# Interface substitutions in a nanobody against a Cucumis proteinase inhibitor

The target is cysteine proteinase inhibitor 5-like from Cucumis, or possibly one domain of it. The site addressed by the binder, a 126-residue nanobody, spans part of a helix, strand residues and nearby loops.

Target sequence: MASDPVPGAGGYTPVKDPQSPHMKELAEWAVAEYNKKEGTHLRFVCILECESQIVEGVNYRFILKANDEKANEGNYEAIVWEKTWEDFKELVYFKQLLLSES

Starting nanobody: QVQLVESGGGLVQPGGSLRLSCAASGFSIDDDYVIWTGWFRQAPGQGLEAVAAISADASFAYYADSVKGRFTISRDNSKNTLYLQMNSLRAEDTAVYYCAANYFIPENPSYIKMYWGQGTLVTVSS

Folding the sequences together gives this model.
């Protein structure tokens, strides 16, 4: 019998409407929070993918596009932990995705 | 006209079992717009605690550490009903239990809505 799922154990599933205002708000917030923590100036462009994972609340995993201060476009992975009953969110993960080298 | 109605609460001795039911109407608990359905509880003088939750496609469930191994969330989509099987009950499980759903509103997808039942009291006492 399968035991309780754990965060990150392959529990991500596609969000029905990745372009909803709420998803856009969370993705924009993630970029802003990253900028604040790292002293960067990324400008959010759009969401490319959005998945969710059930935890205590929801982990939203975004693949998003943002421009740096020199207008270089990049793809980023962000994970936002949201507990809607507490009006809580936290940026759990943010990293630029690199093209494969071969 | 979204509605969640809990039943199955009551008085039980420590070590006993109860099964809570949550009948949903006005939406399908397996609808693509559902983020999760689940159970919360609030003990006297305490804040609200997330107990268990299940994803819309039932591929994953969350359990609080305090209930892992004792509680099981499940559902019956043909009855549009969510369940919480509670075994090995302890005095600290005494609380009002709420069924909840987190859901995108299809007519206005700018809103994520939390829907709550009215609660059912579980008392674990000698």

Numbering is sequential along each chain and follows no antibody scheme. At the start, binder CDR1 meets target Lys16, Ile54 and Trp85, and the framework also covers Trp85. CDR2 meets target Pro5, Gly10, Gly11, Val55 and Glu56, while CDR3 reaches the target helix at Pro21 and His22.

All structures and outcomes here are computed, and none has been confirmed by experiment. Each mutant is made from the running best, initially the starting nanobody, and its substitutions are discarded unless it takes that place.

## CDR2 and CDR3 contacts

The first mutant changes phenylalanine 60 to methionine, tyrosine 62 to histidine and methionine 114 to aspartate. Phe60 lies against target Gly10 and Gly11, Tyr62 against Val55 and Glu56, and Met114 grazes Thr84. The mutant is predicted to bind less tightly than the running best. It cannot be placed reliably, so lost aromatic packing is only one possible cause.

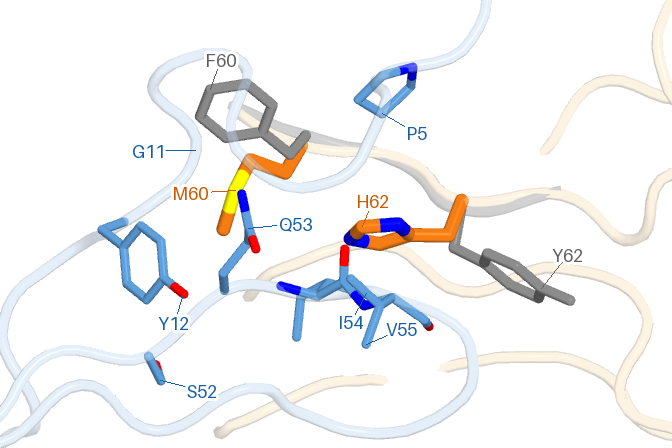
Tyrosine 62 to histidine and phenylalanine 60 to methionine, overlaid on the earlier pose, with old side chains gray, new ones orange, and target residues including Gly11, Ile54 and Val55 blue. The close-ups each come from a single predicted structure, whose polar contacts are dashed; some don't hold up in repeat predictions, and the text doesn't count them.

The next mutant changes serine 55 to asparagine and serine 110 to glycine. Ser55 brushes target Ile54, and Ser110 rests on target Pro21. Modelled engagement intensifies greatly, and this mutant becomes the running best. The pose shifts, Asn55 settles against Ile54, and Gly110 forms a backbone-to-backbone hydrogen bond with target His22. Glycine may let CDR3 approach the helix while asparagine adds reach, but their contributions cannot be separated.

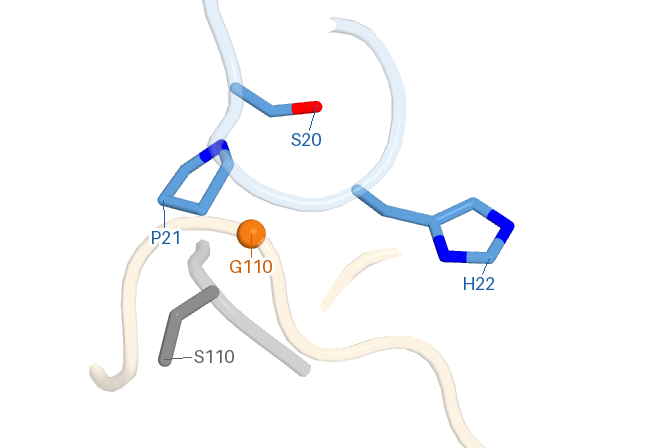
Serine 110 to glycine, beside target Ser20, Pro21 and His22.

Tyrosine 111 to aspartate is paired with methionine 114 to lysine. Tyr111 has no lasting target contact, whereas Met114 now leans on target Thr84. If tested, this mutant is expected to come out far behind the running best. No dependable pose emerges, though a charge at position 114 may be costly to bury.

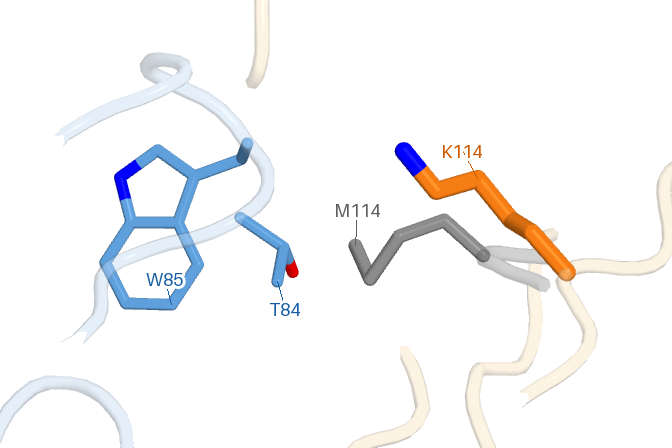
Methionine 114 to lysine, near target Thr84 and Trp85.

Another mutant changes asparagine 55 to serine and methionine 114 to isoleucine, replacing residues that touch target Ile54 and Thr84, respectively. Compared with the running best, it shows a predicted loss of affinity. Ser55 still meets Ile54, and Ile114 reaches both Thr84 and target Trp85, so the contacts do not explain the loss.

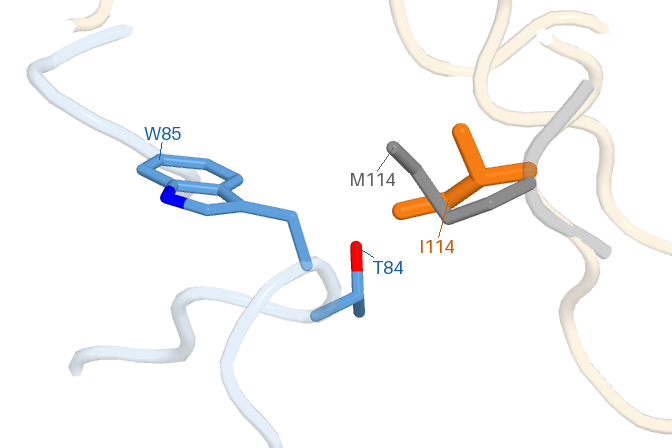
Methionine 114 to isoleucine at target Thr84 and Trp85, with the old binder overlaid on the new pose.

Tryptophan 36 to isoleucine comes with phenylalanine 60 to leucine and tyrosine 62 to valine. Trp36 contacts target Ile54 and Trp85, Phe60 contacts Gly11 and Thr13, and Tyr62 spans Ile54 to Glu56. The model indicates a much weaker interface. Placement is uncertain; three smaller aliphatic side chains probably cover less surface than the rings they replace.

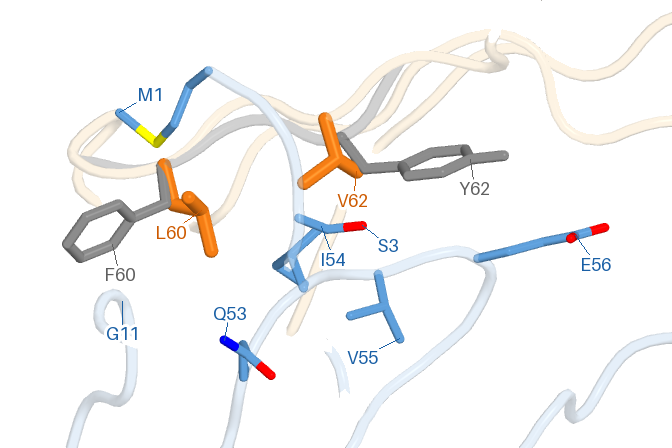
Tyrosine 62 to valine and phenylalanine 60 to leucine, overlaid on the earlier pose near target Gly11, Ile54, Val55 and Glu56.

## The target's loops and helix

The following mutant changes tyrosine 33 to aspartate, glycine 110 to leucine and isoleucine 112 to asparagine. Tyr33 lies along target Lys16, while Gly110 hydrogen-bonds to target His22 and Ile112 rests against it. In predicted binding, the running best holds a large advantage. Asp33 forms a salt bridge with Lys16, but the pose shifts and Leu110 and Asn112 only skim the target. Binder Phe60 loses target Thr13, and binder Asn102 loses its hydrogen bond to target Thr84. A loosened CDR3 plausibly outweighs the new charge pair.

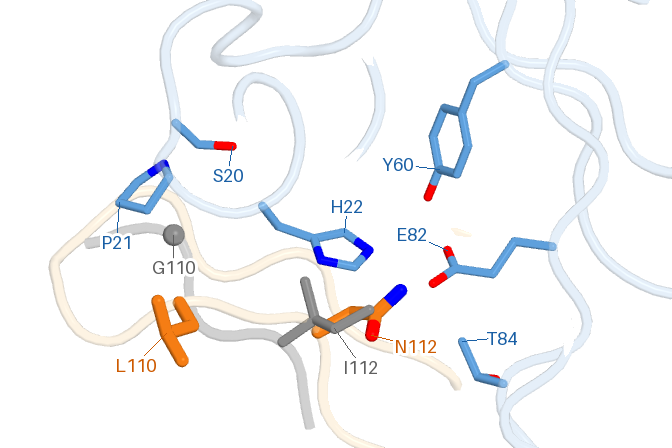
Isoleucine 112 to asparagine and glycine 110 to leucine, near target Pro21, His22, Tyr60 and Thr84.

Asparagine 55 to aspartate is combined with phenylalanine 60 to tryptophan and phenylalanine 104 to tyrosine. Asn55 touches target Ile54, Phe60 touches Gly11 and Thr13, and Phe104 touches Val15 and Met23. The mutant is expected to bind far less tightly than the running best. Without a trustworthy pose, crowding by larger rings and burial of polar groups remain conjectures.

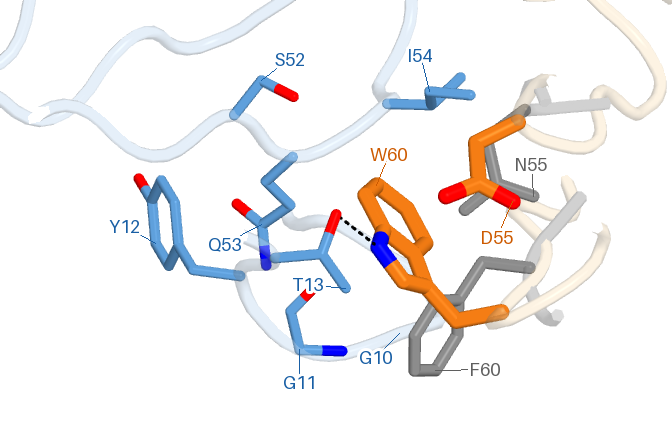
Phenylalanine 60 to tryptophan and asparagine 55 to aspartate, near target Gly11, Thr13 and Ile54.

A further mutant changes phenylalanine 60 to proline, tyrosine 62 to histidine and glycine 110 to arginine. The two rings cover target Gly11, Thr13 and Ile54 to Glu56, and Gly110 bonds to the target His22 backbone. Computed engagement wanes sharply. The complex is poorly defined, perhaps because proline distorts CDR2 while the helix contact is also altered.

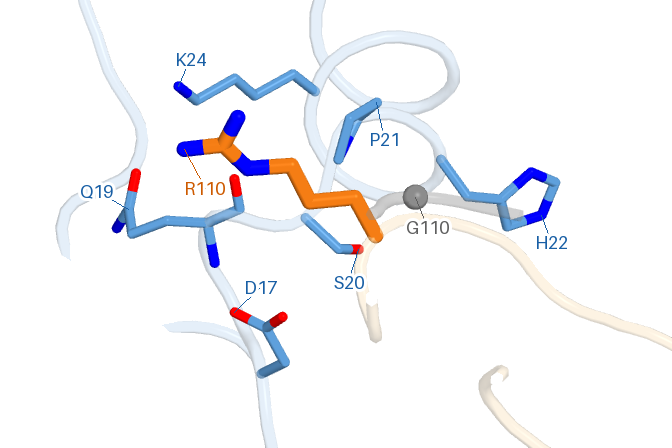
Glycine 110 to arginine, overlaid on the earlier pose near target Asp17, Pro21 and His22.

Tyrosine 33 to leucine accompanies proline 109 to leucine. Tyr33 contacts target Lys16, and Pro109 grazes target Pro21. In a test, this mutant is predicted to fall far behind the running best. Its position on the target is unresolved. Leucine offers lysine neither a ring nor a charge, and removing proline may slacken CDR3.

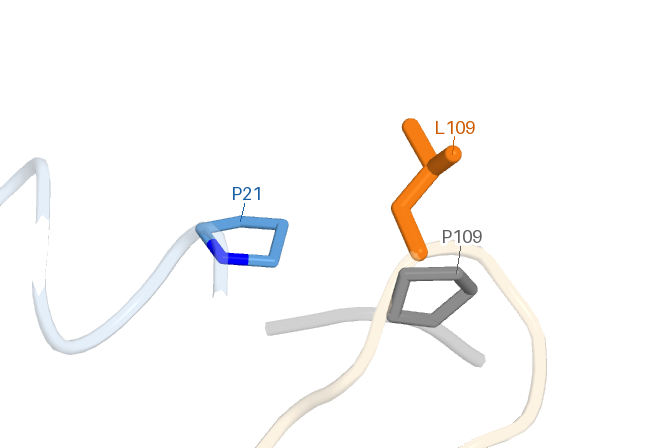
Proline 109 to leucine, beside target Pro21.

Alanine 61 to isoleucine is paired with methionine 114 to proline. Ala61 lightly touches target Ile54, and Met114 sits against target Thr84. Relative to the running best, the mutant shows a large loss of predicted affinity. No reliable pose is available, but either added bulk or proline's backbone constraint could disturb the fit.

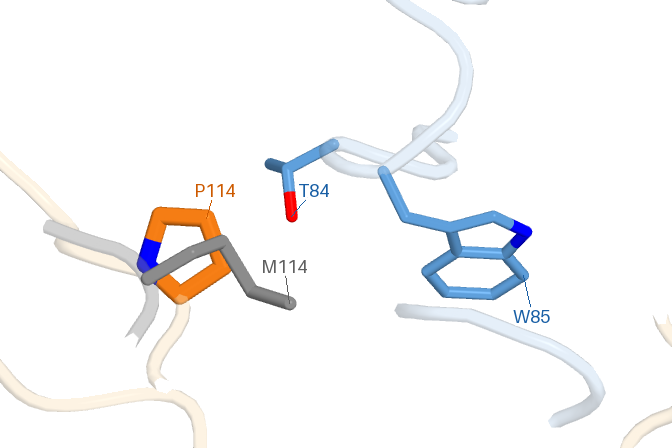
Methionine 114 to proline, near target Thr84 and Trp85.

## The surface around target Ile54 and Trp85

The next mutant changes tyrosine 33 to aspartate, tryptophan 36 to phenylalanine and phenylalanine 60 to aspartate. Tyr33 meets target Lys16, Trp36 meets Ile54 and Trp85, and Phe60 meets Gly11 and Thr13. The model indicates a stronger interface, and all three substitutions are carried forward.

Asp33 adds a salt bridge to Lys16, Phe36 contacts target Ile54 and Val58, and Asp60 lies against Ile54 and hydrogen-bonds to its backbone. Binder Ile35 and Tyr111 gain target Val58 and Pro21, respectively, while binder Ala50 loses Trp85. The new polar pairings may help anchor the hydrophobic patch, although no single substitution can be credited.

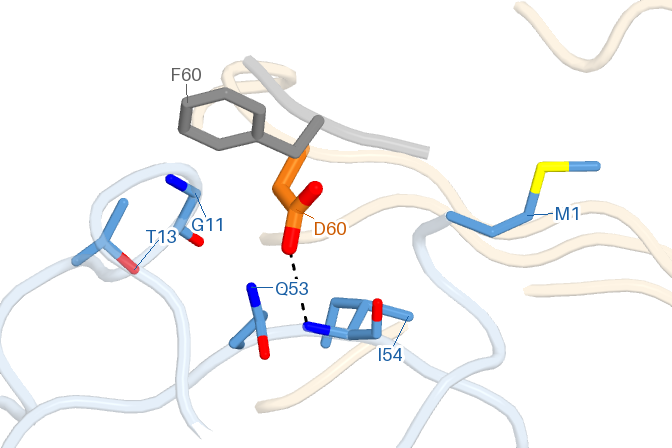
Phenylalanine 60 to aspartate, near target Gly11, Thr13, Gln53 and Ile54.

Alanine 53 to isoleucine comes with alanine 58 to glycine. Ala53 just reaches target Ile54, and Ala58 makes no consistent contact. Predicted binding favors the mutant, which becomes the running best. Ile53 bridges target Ile54 and Trp85, while Gly58 has no steady partner. Binder Ala50 regains Trp85 and Asn102 rests against target Thr84, though binder Ile35 and Tyr62 release Val58 and Ile54, respectively. The larger side chain probably fills a hydrophobic gap, but Gly58 may also contribute.

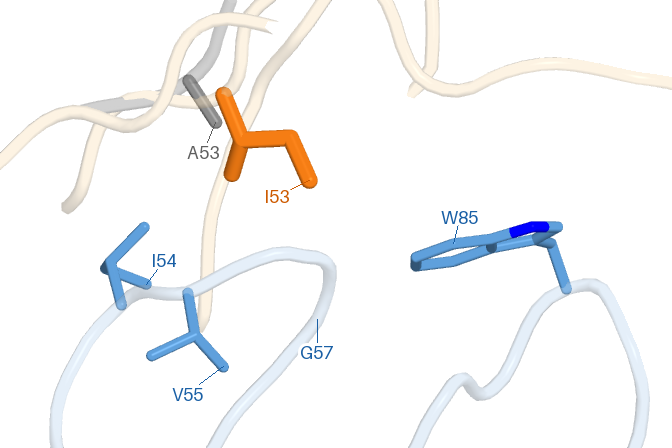
Alanine 53 to isoleucine, among target Ile54, Val55, Gly57 and Trp85.

Isoleucine 53 to alanine is combined with proline 106 to threonine. Ile53 contacts target Ile54 and Trp85, whereas Pro106 has no stable partner. The mutant is predicted to bind far less tightly than the running best. The pose shifts and Ala53 only grazes Ile54. Binder Tyr62 regains Ile54, but Phe36 loses its contact with Trp85 and Asn102 leaves target Thr84. This fits a space-filling role for Ile53, although Thr106 could also reshape CDR3.

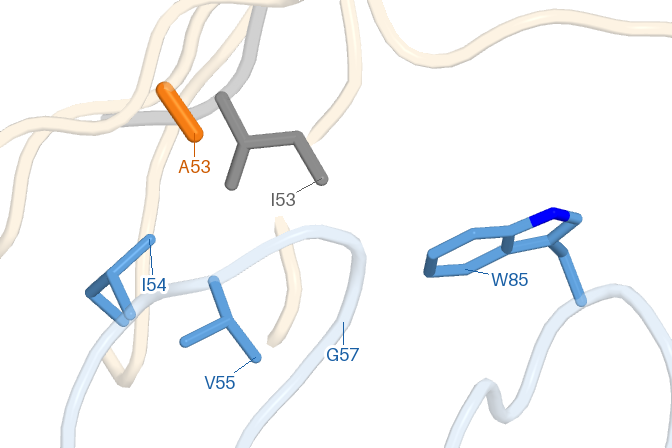
Isoleucine 53 to alanine, among target Ile54, Val55, Gly57 and Trp85.

## CDR3 at target His22 and Thr84

Another mutant changes tyrosine 111 to aspartate and isoleucine 112 to leucine. In the running best, Tyr111 has no persistent contact and Ile112 rests on target His22. Modelled engagement persists roughly unchanged, so the running best stays. Leu112 keeps His22, while Asp111 contacts target Pro21 and His22 and hydrogen-bonds to the latter's backbone. Binder Ile35 and Phe104 also gain contacts, but Phe36 loses target Trp85 and Asp60 loses target Ile54, so gains and losses may cancel.

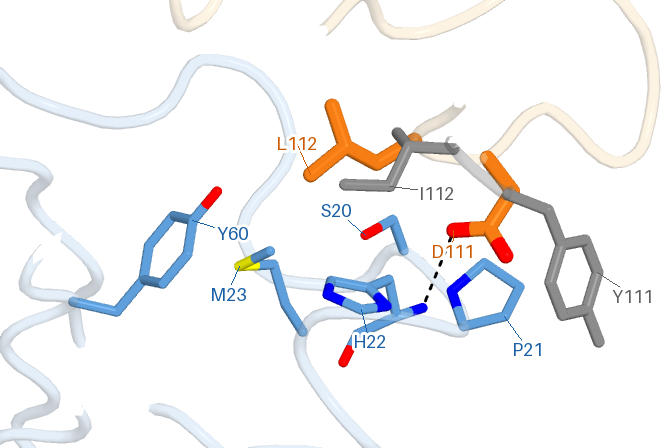
Isoleucine 112 to leucine and tyrosine 111 to aspartate, near target Pro21, His22 and Tyr60.

Glycine 110 to leucine is paired with tyrosine 111 to leucine. Gly110 now only skims target Ser20, Pro21 and His22, and Tyr111 lacks a steady partner. If tested, the mutant is expected to come out behind the running best. Leu110 gains packing against Pro21 and Leu111 stays unengaged, so contacts do not account for the decline; lost glycine flexibility might.

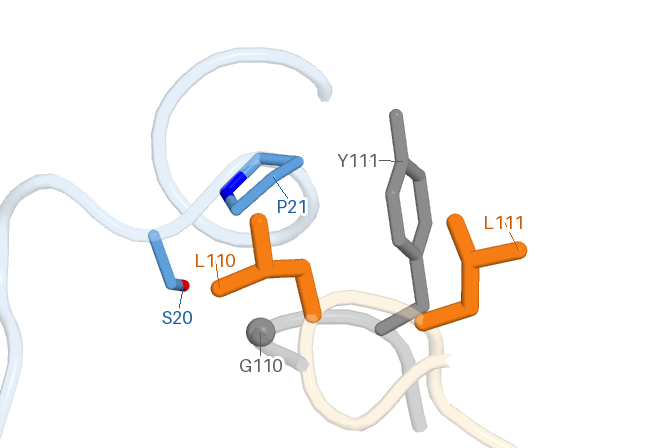
Glycine 110 to leucine and tyrosine 111 to leucine, beside target Ser20 and Pro21.

Asparagine 102 to glycine accompanies isoleucine 112 to alanine. Asn102 touches and hydrogen-bonds to target Thr84, and Ile112 leans on target His22. Against the running best, the mutant shows a large loss of computed affinity. Gly102 holds no contact and Ala112 merely brushes His22 and Thr84, although binder Phe104 picks up His22. Shortening both side chains probably removes much of CDR3's hold.

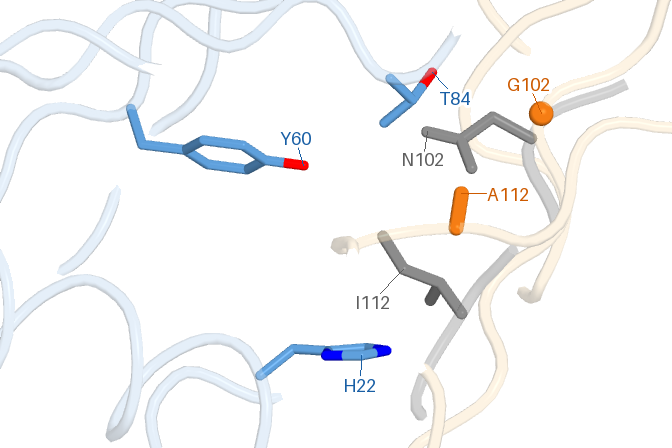
Isoleucine 112 to alanine and asparagine 102 to glycine, near target His22, Tyr60 and Thr84.

A further mutant changes tyrosine 111 to aspartate and isoleucine 112 to glutamate. Of the old pair, only Ile112 steadily contacts the target, at His22. The model indicates a weaker interface. Asp111 finds no lasting partner here. Glu112 contacts and hydrogen-bonds to His22 but sits close to target Glu82, where repulsion may outweigh the new bond.

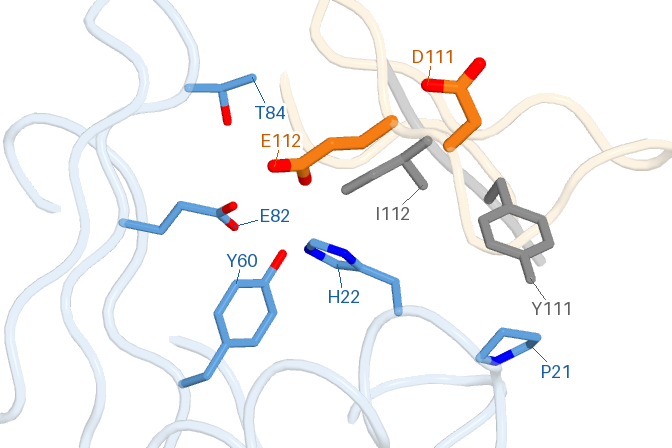
Isoleucine 112 to glutamate and tyrosine 111 to aspartate, near target His22, Tyr60 and Glu82.

Asparagine 55 to serine comes with asparagine 102 to glutamate and glycine 110 to arginine. Asn55 contacts target Ile54, Asn102 bonds to Thr84, and Gly110 skims Ser20 to His22. Predicted binding is about a tie, and the running best is retained. Glu102 preserves the Thr84 bond, while Arg110 forms a salt bridge with target Asp17 but approaches the like-charged target Lys16. Binder Phe104 gains target Val15 and Asp17, whereas Ser55 only grazes Ile54 and binder Met114 loses Thr84. These changes appear to balance.

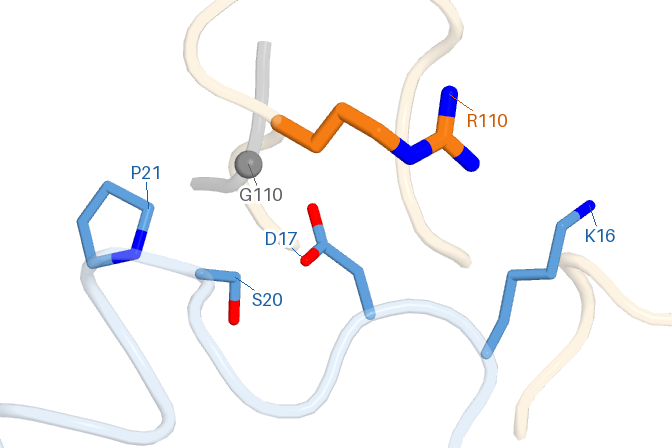
Glycine 110 to arginine, near target Lys16, Asp17, Ser20 and Pro21.

Asparagine 102 to aspartate is combined with methionine 114 to proline. Asn102 bonds to target Thr84, and Met114 covers target Thr84 and Trp85. The mutant is predicted to bind less tightly than the running best. Asp102 keeps the bond and packing, but Pro114 reaches only Thr84. The lost Trp85 contact is a plausible cause, though the added charge could also matter.

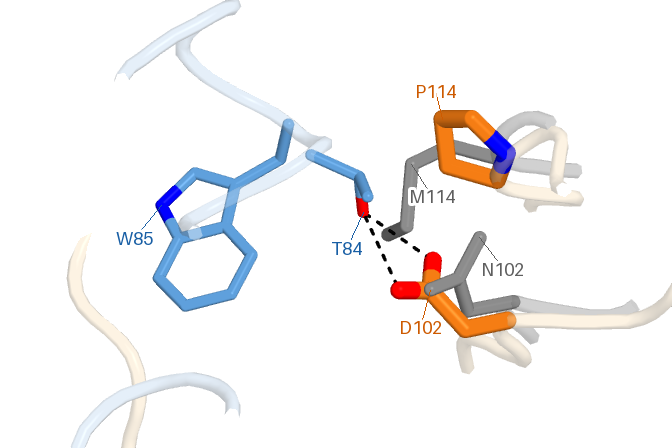
Methionine 114 to proline and asparagine 102 to aspartate, at target Thr84 and Trp85.

## The whole interface

The best design overall is the mutant that introduces Ile53 and Gly58, and it also carries Asp33, Phe36, Asn55, Asp60 and Gly110. Its interface is modelled with confidence, and its predicted binding far exceeds that of the starting nanobody.

Final nanobody: QVQLVESGGGLVQPGGSLRLSCAASGFSIDDDDVIFTGWFRQAPGQGLEAVAIINADGSDAYYADSVKGRFTISRDNSKNTLYLQMNSLRAEDTAVYYCAANYFIPENPGYIKMYWGQGTLVTVSS

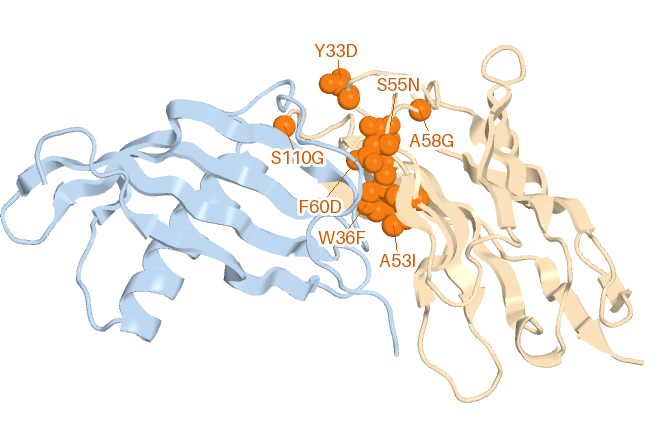
The final complex, with the target pale blue, the binder pale orange and side chains that differ from the start as orange spheres.

The predictions favor a hydrophobic center around target Ile54 and Trp85. Binder Ile53 touches both, and Phe36, Phe40, Leu48, Ala50, Met114 and Trp116 surround the tryptophan. Beside them, binder Asn55 rests on Ile54 and the Tyr62 ring covers target Val55 and Glu56.

Around this center, they favor matched polar groups on the binder: aspartates at 32 and 33 for target Lys16, Asp60 for the target Ile54 backbone, and a hydrogen-bonding side chain at 102 for target Thr84. At the helix, they favor isoleucine or leucine at 112 against target His22, and glycine at 110, although arginine is tolerated there in one combination.

The predictions disfavor mutants that shorten binder positions 53 or 102 to alanine or glycine, respectively, put a small or polar residue at 112, place leucine at 110, or replace Tyr62 or Met114. Because every mutant carries several substitutions, each of these preferences is an inference from combinations.